Mutating an antibody Fv against a Leptolyngbya DUF3775 protein

The starting design was an antibody Fv modelled against a DUF3775 domain-containing protein from an unclassified Leptolyngbya, possibly a single domain of it. Nothing here was measured: every structure and every outcome is a prediction.

Target sequence: MTPATETLTDNSHLLPIANFTDSPQSMALAEKFGDRDLSKLTHTDQSALVLILAKLIYRNHIQKPIDIWEAAEQAIAEDEDQTSDDMGTALGLLEGIDPDDAIGLIQFLVQ

Starting design: VH: EVQLEQSGAELMKPGASVKISCKATGYNIMYVIQEWIKQRPGHSLEWIGEIYAGYGYEYYNEKVKGKVTFTADASSNTAYMQLSSLTSEDSAVYYCARYARLKYYWGQGTTLTVSS VL: DIELTQSPATLSVTPGDSVSLSCRASQSVGNTLHWYQQKSHESPRLLIKYAKQLQSGIPSRFSGSGSGTDFTLSINSVETEDFGVYFCQQRYSDPYTFGGGTKLDIK

Predicted structure:
């Protein structure tokens, strides 16, 4: 299905999720919303995920861990109407993500 | 769909112990925080604490420390709250709950009655 | 622990009246104050998050205001389905305490 006119450079500029993390949650997110660029999530959704993952990482470091839902609450509650309906599905796929894997997912999101 | 189904009413004698269950459907109990809330008749809601089982994390309200123990079983997707050394002050409805982005899911409640 | 004081304890009204329910915190909780409705023999139902955010499926006659230590739940033109007990909860710091409740009764 790939057009013959696409260059290898165009297809190789973004790296797949596997280059950043092997977490099952991150793999599921990329499968659902598009590997390499998460094209099926809005830029706002992707920016919100970075905030949410950072909150989860911080809370783990201070030994007061929270789940992905409480991290979302703390990070974007006042702005939750700015994210798409798909954000709930995305957060559900990230349930149980390990903080070390969250770092890799952030690296993927900001590449 | 998310559902929390709690075990049935319990009638207990002072000094006994009881274990209340909360079976979750629609999510993996090991990957989210489960909360427990107490409500005595004619009184307000009292937040008992929470368990994040996948991280081995538990927090208990100081008022219930030593009285309450949280556990979870991954294979049955069920959270448990055990109350020990029961007194009449423990007679209440107990709720399990899950706090989520747009919703706060509550179990139906388990009535515990402690009487001689 | 952060104490939440709700007033009045009971409010008797006729359907169609407008009411305001108060919740005062013993220290600032910012905007992390939530409102719940509990009807007889039911689990609590979340009405408002973060003092002001009306939850999906909750009628627009409900609204919330306040920040810091003083919060208000308002019901414009009470309907018969609104009778029950209303609780505030802070989730600013654990333990996540509830207020004592305001019972909304039919006059």
């Amino acid at each position: 299905m790939t057009p013959a006119t696409e260059t290898l450079t165009d297809n190789s500029h973004l790296l797949p999720i596997a280059n950043f993390t092997d977490s099952p949650q991150s793999m599921a997110l990329a499968e659902k919303f598009g590997d390499r660029d998460l094209s099926k999530l809005t830029h706002t959704d992707q920016s919100a995920l970075v905030l949410i993952l950072a909150k989860l990482i911080y809370r783990n470091h201070i030994q007061k861990p929270i789940d992905i839902w409480e991290a979302a609450e703390q990070a974007i509650a006042e702005d939750e109407d700015q994210t798409s309906d798909d954000m709930g599905t995305a957060l559900g796929l990230l349930e149980g993500i390990d903080p070390d894997d969250a770092i890799g997912l952030i690296q993927f999101l900001v590449q | 769909e998310v559902q929390l189904e709690q075990s049935g009413a319990e009638l207990m004698k002072p000094g006994a112990s009881v274990k209340i269950s909360c079976k979750a459907t629609g999510y993996n109990i090991m990957y989210v925080i489960q909360e427990w809330i107490k409500q005595r008749p004619g009184h307000s809601l009292e937040w008992i604490g929470e368990i994040y089982a996948g991280y081995g994390y538990e927090y208990y309200n100081e008022k219930v420390k030593g009285k309450v123990t949280f556990t979870a079983d991954a294979s049955s997707n069920t959270a448990y709250m055990q109350l020990s050394s029961l007194t009449s002050e423990d007679s209440a409805v107990y709720y399990c709950a899950r706090y989520a982005r747009l919703k706060y899911y509550w179990g139906q409640g388990t009535t515990l009655t402690v009487s001689s | 622990d952060i104490e939440l004081t709700q007033s009045p304890a009971t409010l008797s009204v006729t359907p169609g009246d407008s009411v305001s329910l108060s919740c005062r915190a013993s220290q600032s909780v910012g905007n992390t104050l939530h409102w719940y409705q509990q009807k007889s023999h039911e689990s609590p139902r979340l009405l408002i998050k973060y003092a002001k955010q009306l939850q999906s499926g909750i009628p627009s006659r409900f609204s919330g205001s306040g920040s810091g230590t003083d919060f208000t739940l308002s019901i414009n033109s009470v309907e018969t389905e609104d009778f029950g007990v209303y609780f505030c909860q802070q989730r600013y710091s654990d333990p996540y305490t509830f207020g004592g409740g305001t019972k909304l009764d039919i006059k």

H: and L: mark the binder's heavy and light chains, and residues without a prefix belong to the target. Numbering runs sequentially along each chain and follows no antibody scheme.

The Fv sat across an acidic stretch of helix and loop. In CDR-H2, H:Y52, H:Y55 and H:Y57 gathered around P65. In CDR-H1, H:Y31 and H:V32 lay against E95, while H:I33 rested on I66 and D67. CDR-H3 covered W69, with H:R98 salt-bridged to E95 and H:Y99 hydrogen-bonded to E73. The light chain mostly met glutamates: L:K49 and L:Y50 engaged E73, L:R91 paired with E70, and L:N31 hydrogen-bonded to E78.

The first candidate combined H:Y57->Q, H:Y99->W and L:Y50->E, and scored far below the starting design. It could not be placed reliably on the target, so its contacts were unknown. L:Y50 had hydrogen-bonded to E73, and a glutamate there would probably repel that residue. The bulkier ring at H:99 or the loss of the H:Y57 ring from P65 could also have contributed. The starting sequence remained the working design.

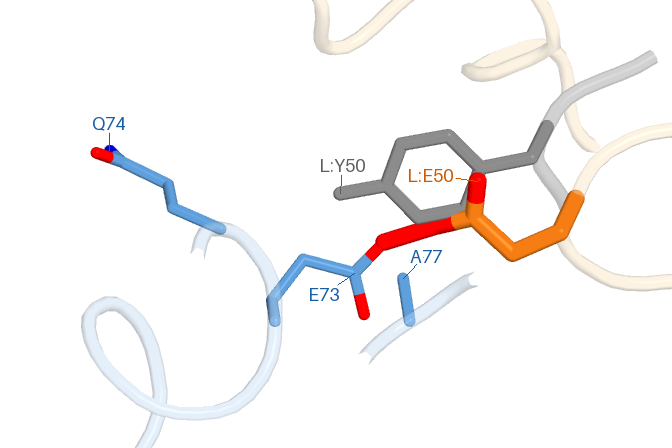
L:Y50->E beside target E73, Q74 and A77, with the old side chain in gray, the new one in orange and target residues in blue. Dashes in these pictures mark polar contacts in a single prediction; a bond that most other predictions lack is treated as absent in the text.

H:R101->S, tried alone, was predicted to be deleterious and was not kept. The arginine had lain against W69 and M87 and hydrogen-bonded to T83 and the E80 backbone. Serine was presumably too short to do the same in this design, though no dependable pose emerged to confirm it.

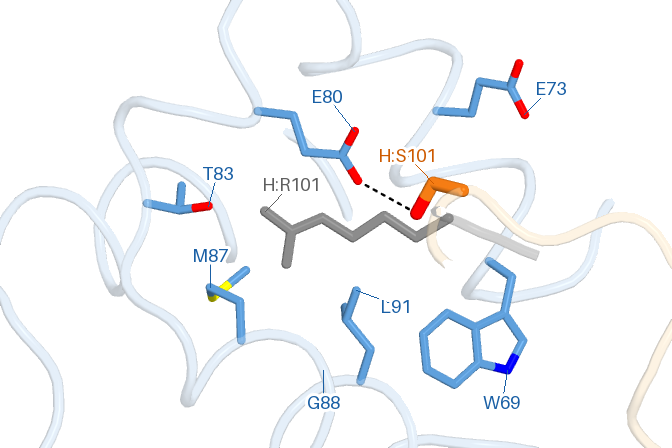
H:R101->S among target residues including W69, E80, T83 and M87.

The pair H:Y52->T and H:L102->F was predicted to bind far worse and was dropped. H:Y52 had covered P65, I66 and D67, whereas H:L102 had only grazed E80. Taking a large side chain off that loop was a plausible cause, but the candidate's placement was uncertain and the two mutations were not separated.

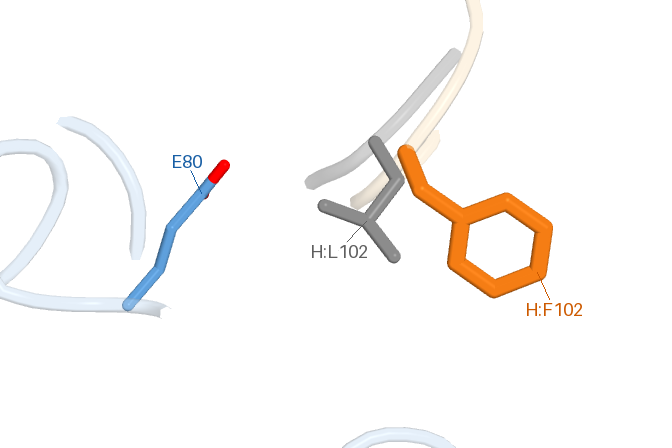
H:L102->F near target E80, with the candidate laid onto the working design's pose.

H:Y57->F was predicted to be neutral. Phenylalanine kept the contact with P65 and also touched K64, suggesting that the hydroxyl mattered little. New light-chain contacts with E73, A77 and E80 brought no net advantage, and the tyrosine stayed.

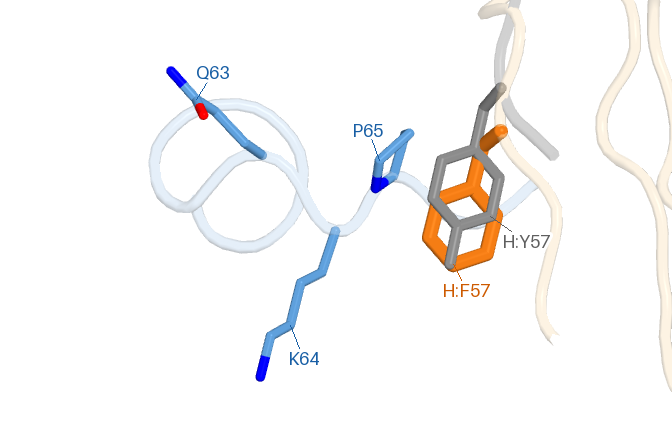
H:Y57->F beside target Q63, K64 and P65.

With H:I33->F, the candidate scored far below the working design and was discarded. Isoleucine had fitted against I66 and D67, with a backbone hydrogen bond to D67. The model gave no trustworthy arrangement for the mutant, but a phenyl ring may have been too large where the chains approached so closely.

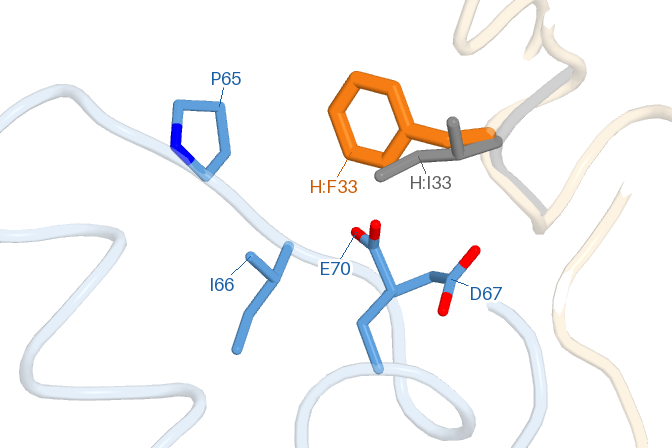
H:I33->F beside target P65, I66, D67 and E70.

The next candidate carried H:Y57->F, H:R98->L and L:Y96->L, and was predicted to bind far worse. Its position on the target was unresolved. H:R98 had contacted W69 and paired with E95, while L:Y96 had only brushed E70. Since H:Y57->F alone had been neutral, one or both leucines were the likelier cause, perhaps through lost contacts or altered support for the binder's loops. None of the three was kept.

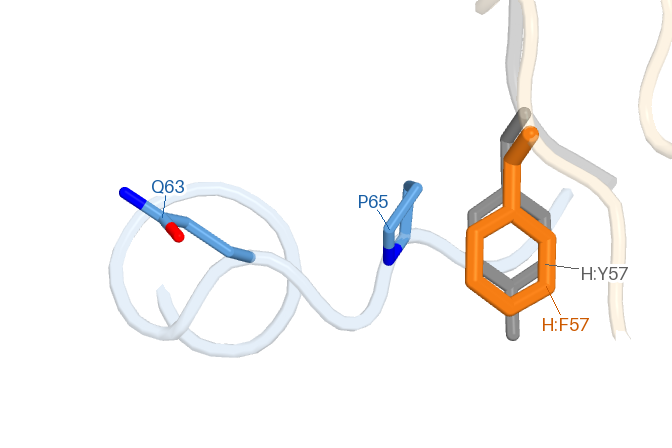
H:Y57->F with target Q63 and P65.

Together, H:Y31->N, H:V32->L and H:L102->F were predicted to be strongly beneficial. H:N31 touched E95 and G96 just as the tyrosine had. H:L32 reached D67 and W69 as well as E95, and H:F102 settled against W69, E80 and L91, where leucine had hardly met the target. Elsewhere, L:K49 gained a salt bridge to E80, and H:R98 lost its bridge to E95.

Fuller nonpolar packing around W69 was a reasonable explanation, although no single mutation could be credited. The presence of H:F102 here also suggested that H:Y52->T had been the liability in the earlier pair. All three mutations entered the working design.

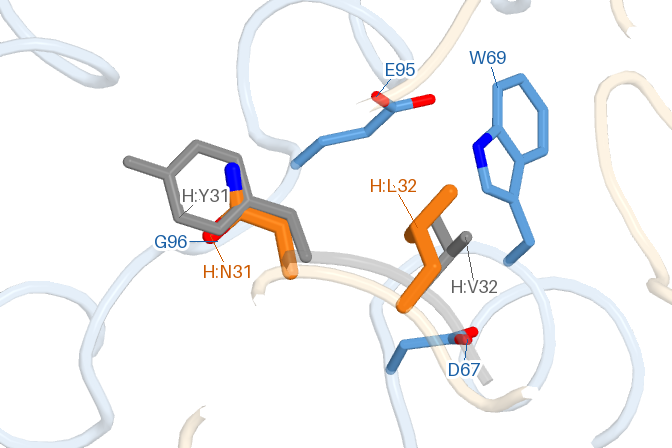
H:Y31->N and H:V32->L beside target D67, W69, E95 and G96.

A candidate with H:F102->N, L:Y50->F and L:R91->P scored below the new working design. Each site gave something up. H:N102 lost L91 and only skimmed W69 and E80, L:F50 kept its packing but lost the hydrogen bonds to E73, and L:P91 could not replace the salt bridge to E70. A new bridge from H:R101 to E95 apparently did not compensate, and the candidate was set aside.

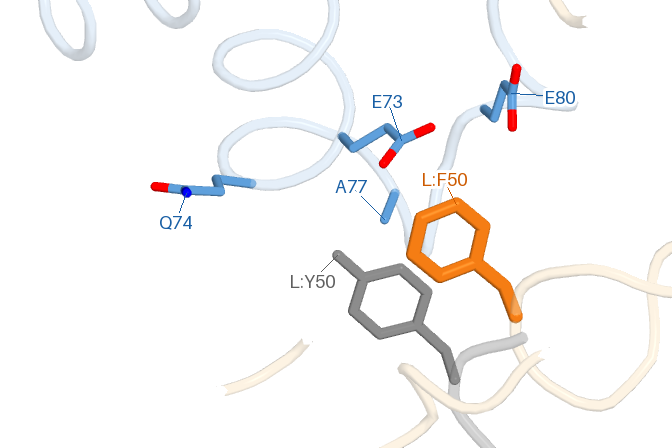
L:Y50->F beside target E73, Q74, A77 and E80.

H:R98->N on its own was predicted to bind better and was carried forward. By this stage the arginine had been salt-bridged to D67, whereas asparagine made no persistent contact with the target. The contacts therefore did not explain the gain.

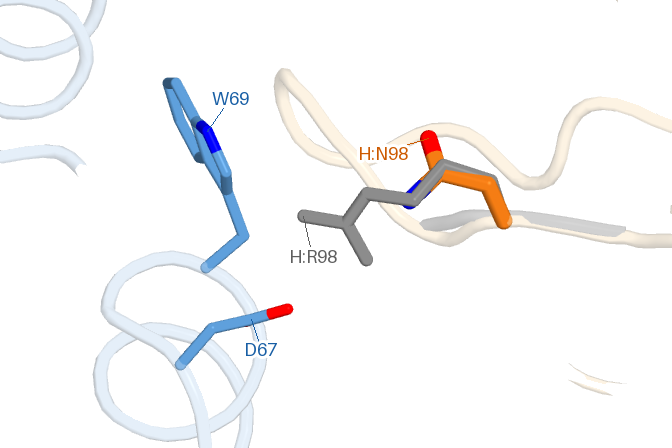
H:R98->N near target D67 and W69.

Combining H:Y55->R with H:R101->S gave a candidate that scored above the working design, and both mutations were kept. H:R55 preserved the tyrosine's packing with P65 and P99, and added a salt bridge to D98 and a hydrogen bond to the I97 backbone. A long side chain with a positive tip seemed well suited to this acidic, proline-flanked patch, though it was never tested alone.

H:R101->S had been deleterious in the starting design. By now, however, the arginine had lost its hydrogen bonds and touched only W69, which serine also did. The same mutation may thus have cost less in its new surroundings.

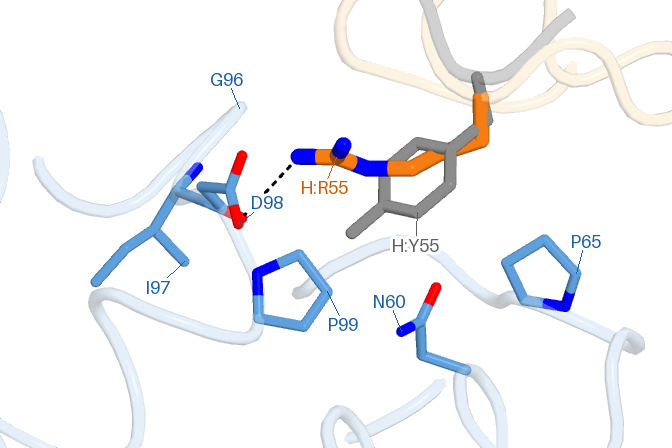
H:Y55->R among target residues including P65, I97, D98 and P99.

H:L32->F with L:K49->Y was predicted to be strongly deleterious, and no reliable complex was obtained. H:L32 had fitted among D67, W69 and E95, and L:K49 had formed salt bridges with E73 and E80. Crowding at the first site, loss of charge at the second, or both could have been responsible. The working design was unchanged.

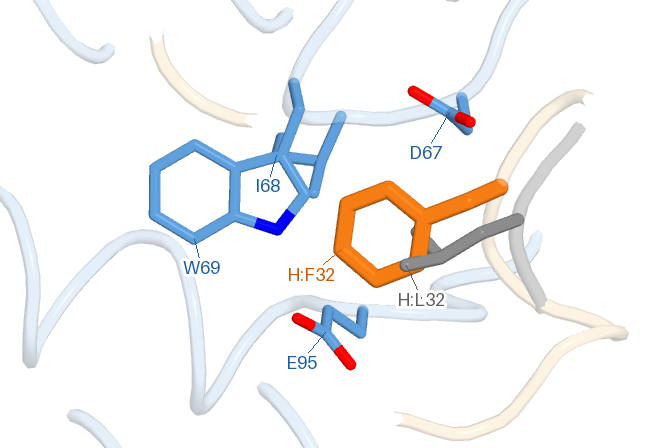
H:L32->F near target D67, I68, W69 and E95, with the candidate laid onto the working design's pose.

The candidate bearing H:L32->R and H:Y99->V was predicted to bind worse and was not adopted. H:R32 stayed against W69 and formed a salt bridge with E95, but no longer touched D67. H:V99 lost the tyrosine's hold on W69 and E73, and the bridge from L:K49 to E80 also disappeared. These losses seemed to outweigh both the new charge pair and added H:F102 contacts with A72 and E73.

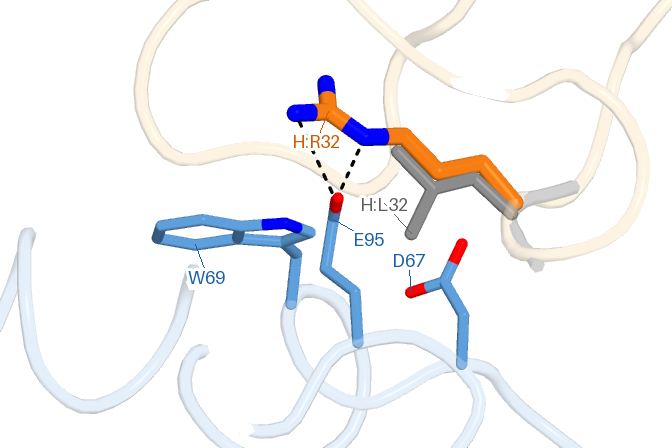
H:L32->R beside target D67, W69 and E95.

H:Y52->T, H:Y57->F and L:Y50->N together scored far below the working design and were rejected. H:T52 scarcely reached P65 and left I66 and D67 altogether. H:F57 kept P65 but lost K64, and L:N50 traded ring packing on E73 and A77 for a hydrogen bond to E73. Both candidates containing H:T52 had fared very poorly, which implicated the small side chain without isolating it.

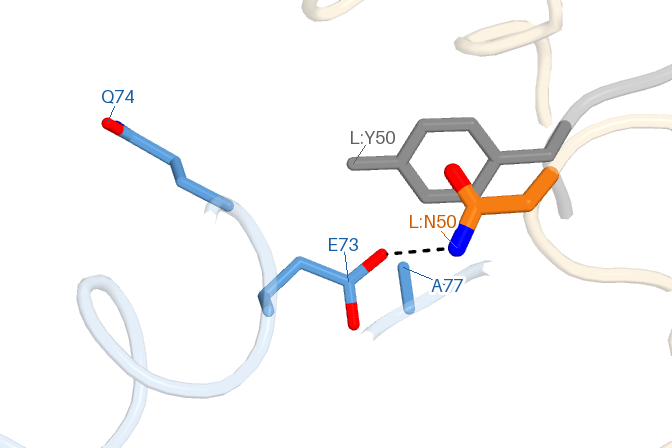
L:Y50->N beside target E73, Q74 and A77.

The single mutation H:Y52->L was predicted to be neutral. Leucine still covered P65 and I66, though not D67. This suggested that the position needed nonpolar bulk more than an aromatic ring as such. The working design kept its tyrosine.

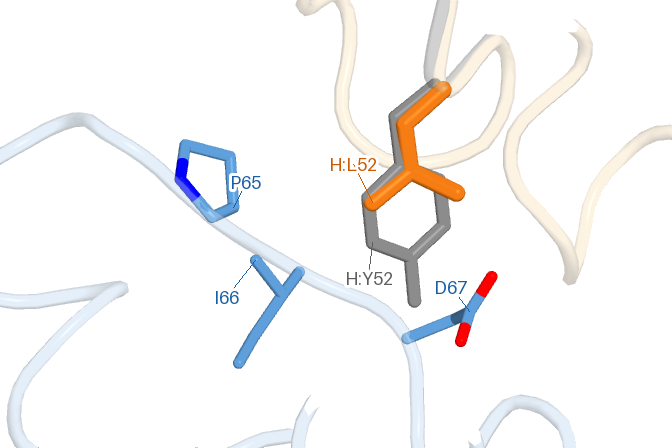
H:Y52->L beside target P65, I66 and D67.

H:Y99->F scored about level with the working design and was not carried forward. The ring remained against W69 and E73, and the hydrogen bond to E73 was lost with the hydroxyl, while H:F102 gained a contact with A72. Taken with the valine candidate, this pointed to ring packing as the main contribution of H:99.

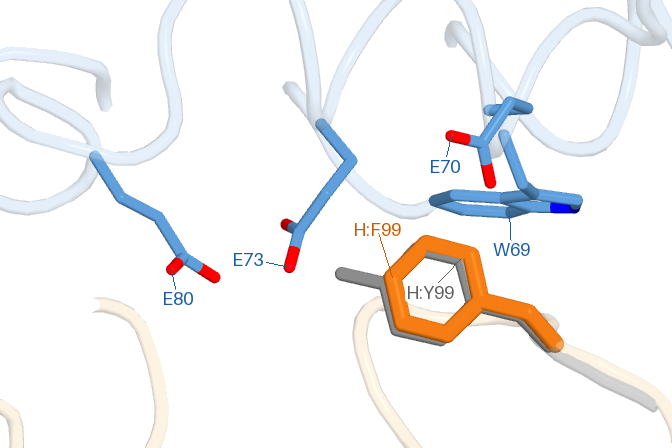
H:Y99->F beside target W69, E70, E73 and E80.

The best design overall carried H:Y31->N, H:V32->L, H:Y55->R, H:R98->N, H:R101->S and H:L102->F, with the light chain unchanged. It was predicted to bind far better than the starting design, and its interface was modelled with confidence.

Final design: VH: EVQLEQSGAELMKPGASVKISCKATGYNIMNLIQEWIKQRPGHSLEWIGEIYAGRGYEYYNEKVKGKVTFTADASSNTAYMQLSSLTSEDSAVYYCANYASFKYYWGQGTTLTVSS VL: DIELTQSPATLSVTPGDSVSLSCRASQSVGNTLHWYQQKSHESPRLLIKYAKQLQSGIPSRFSGSGSGTDFTLSINSVETEDFGVYFCQQRYSDPYTFGGGTKLDIK

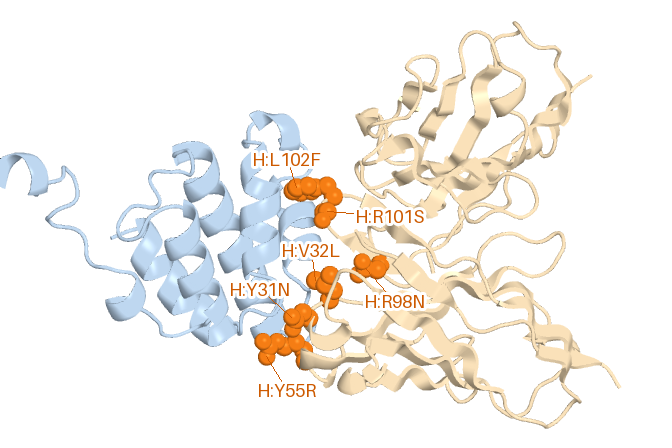
The final complex, with the target in pale blue, the binder in pale orange and side chains that differ from the start as orange spheres.

Overall, the predictions favored nonpolar packing around W69, with leucine at H:32, phenylalanine at H:102, and tyrosine or phenylalanine at H:99. Along the loop from P65 to D67, they favored isoleucine at H:33 and a sizeable side chain, tyrosine or leucine, at H:52, while H:57 accepted tyrosine or phenylalanine. The preferred design met the surrounding acids with positive charges, placing H:R55 at D98, L:K49 at E73 and E80, and L:R91 at E70, and it kept the L:Y50 ring against E73 and A77. Positive charge was not favored everywhere, since asparagine scored above arginine at H:98, and serine was accommodated at H:101 in a design where the arginine's hydrogen bonds had already gone.

The clearest thing to avoid was phenylalanine at H:33. On the weaker evidence of combined mutations, the predictions also disfavored small side chains at H:52, H:99 and H:102, an acid facing E73, and removal of the light chain's salt bridges.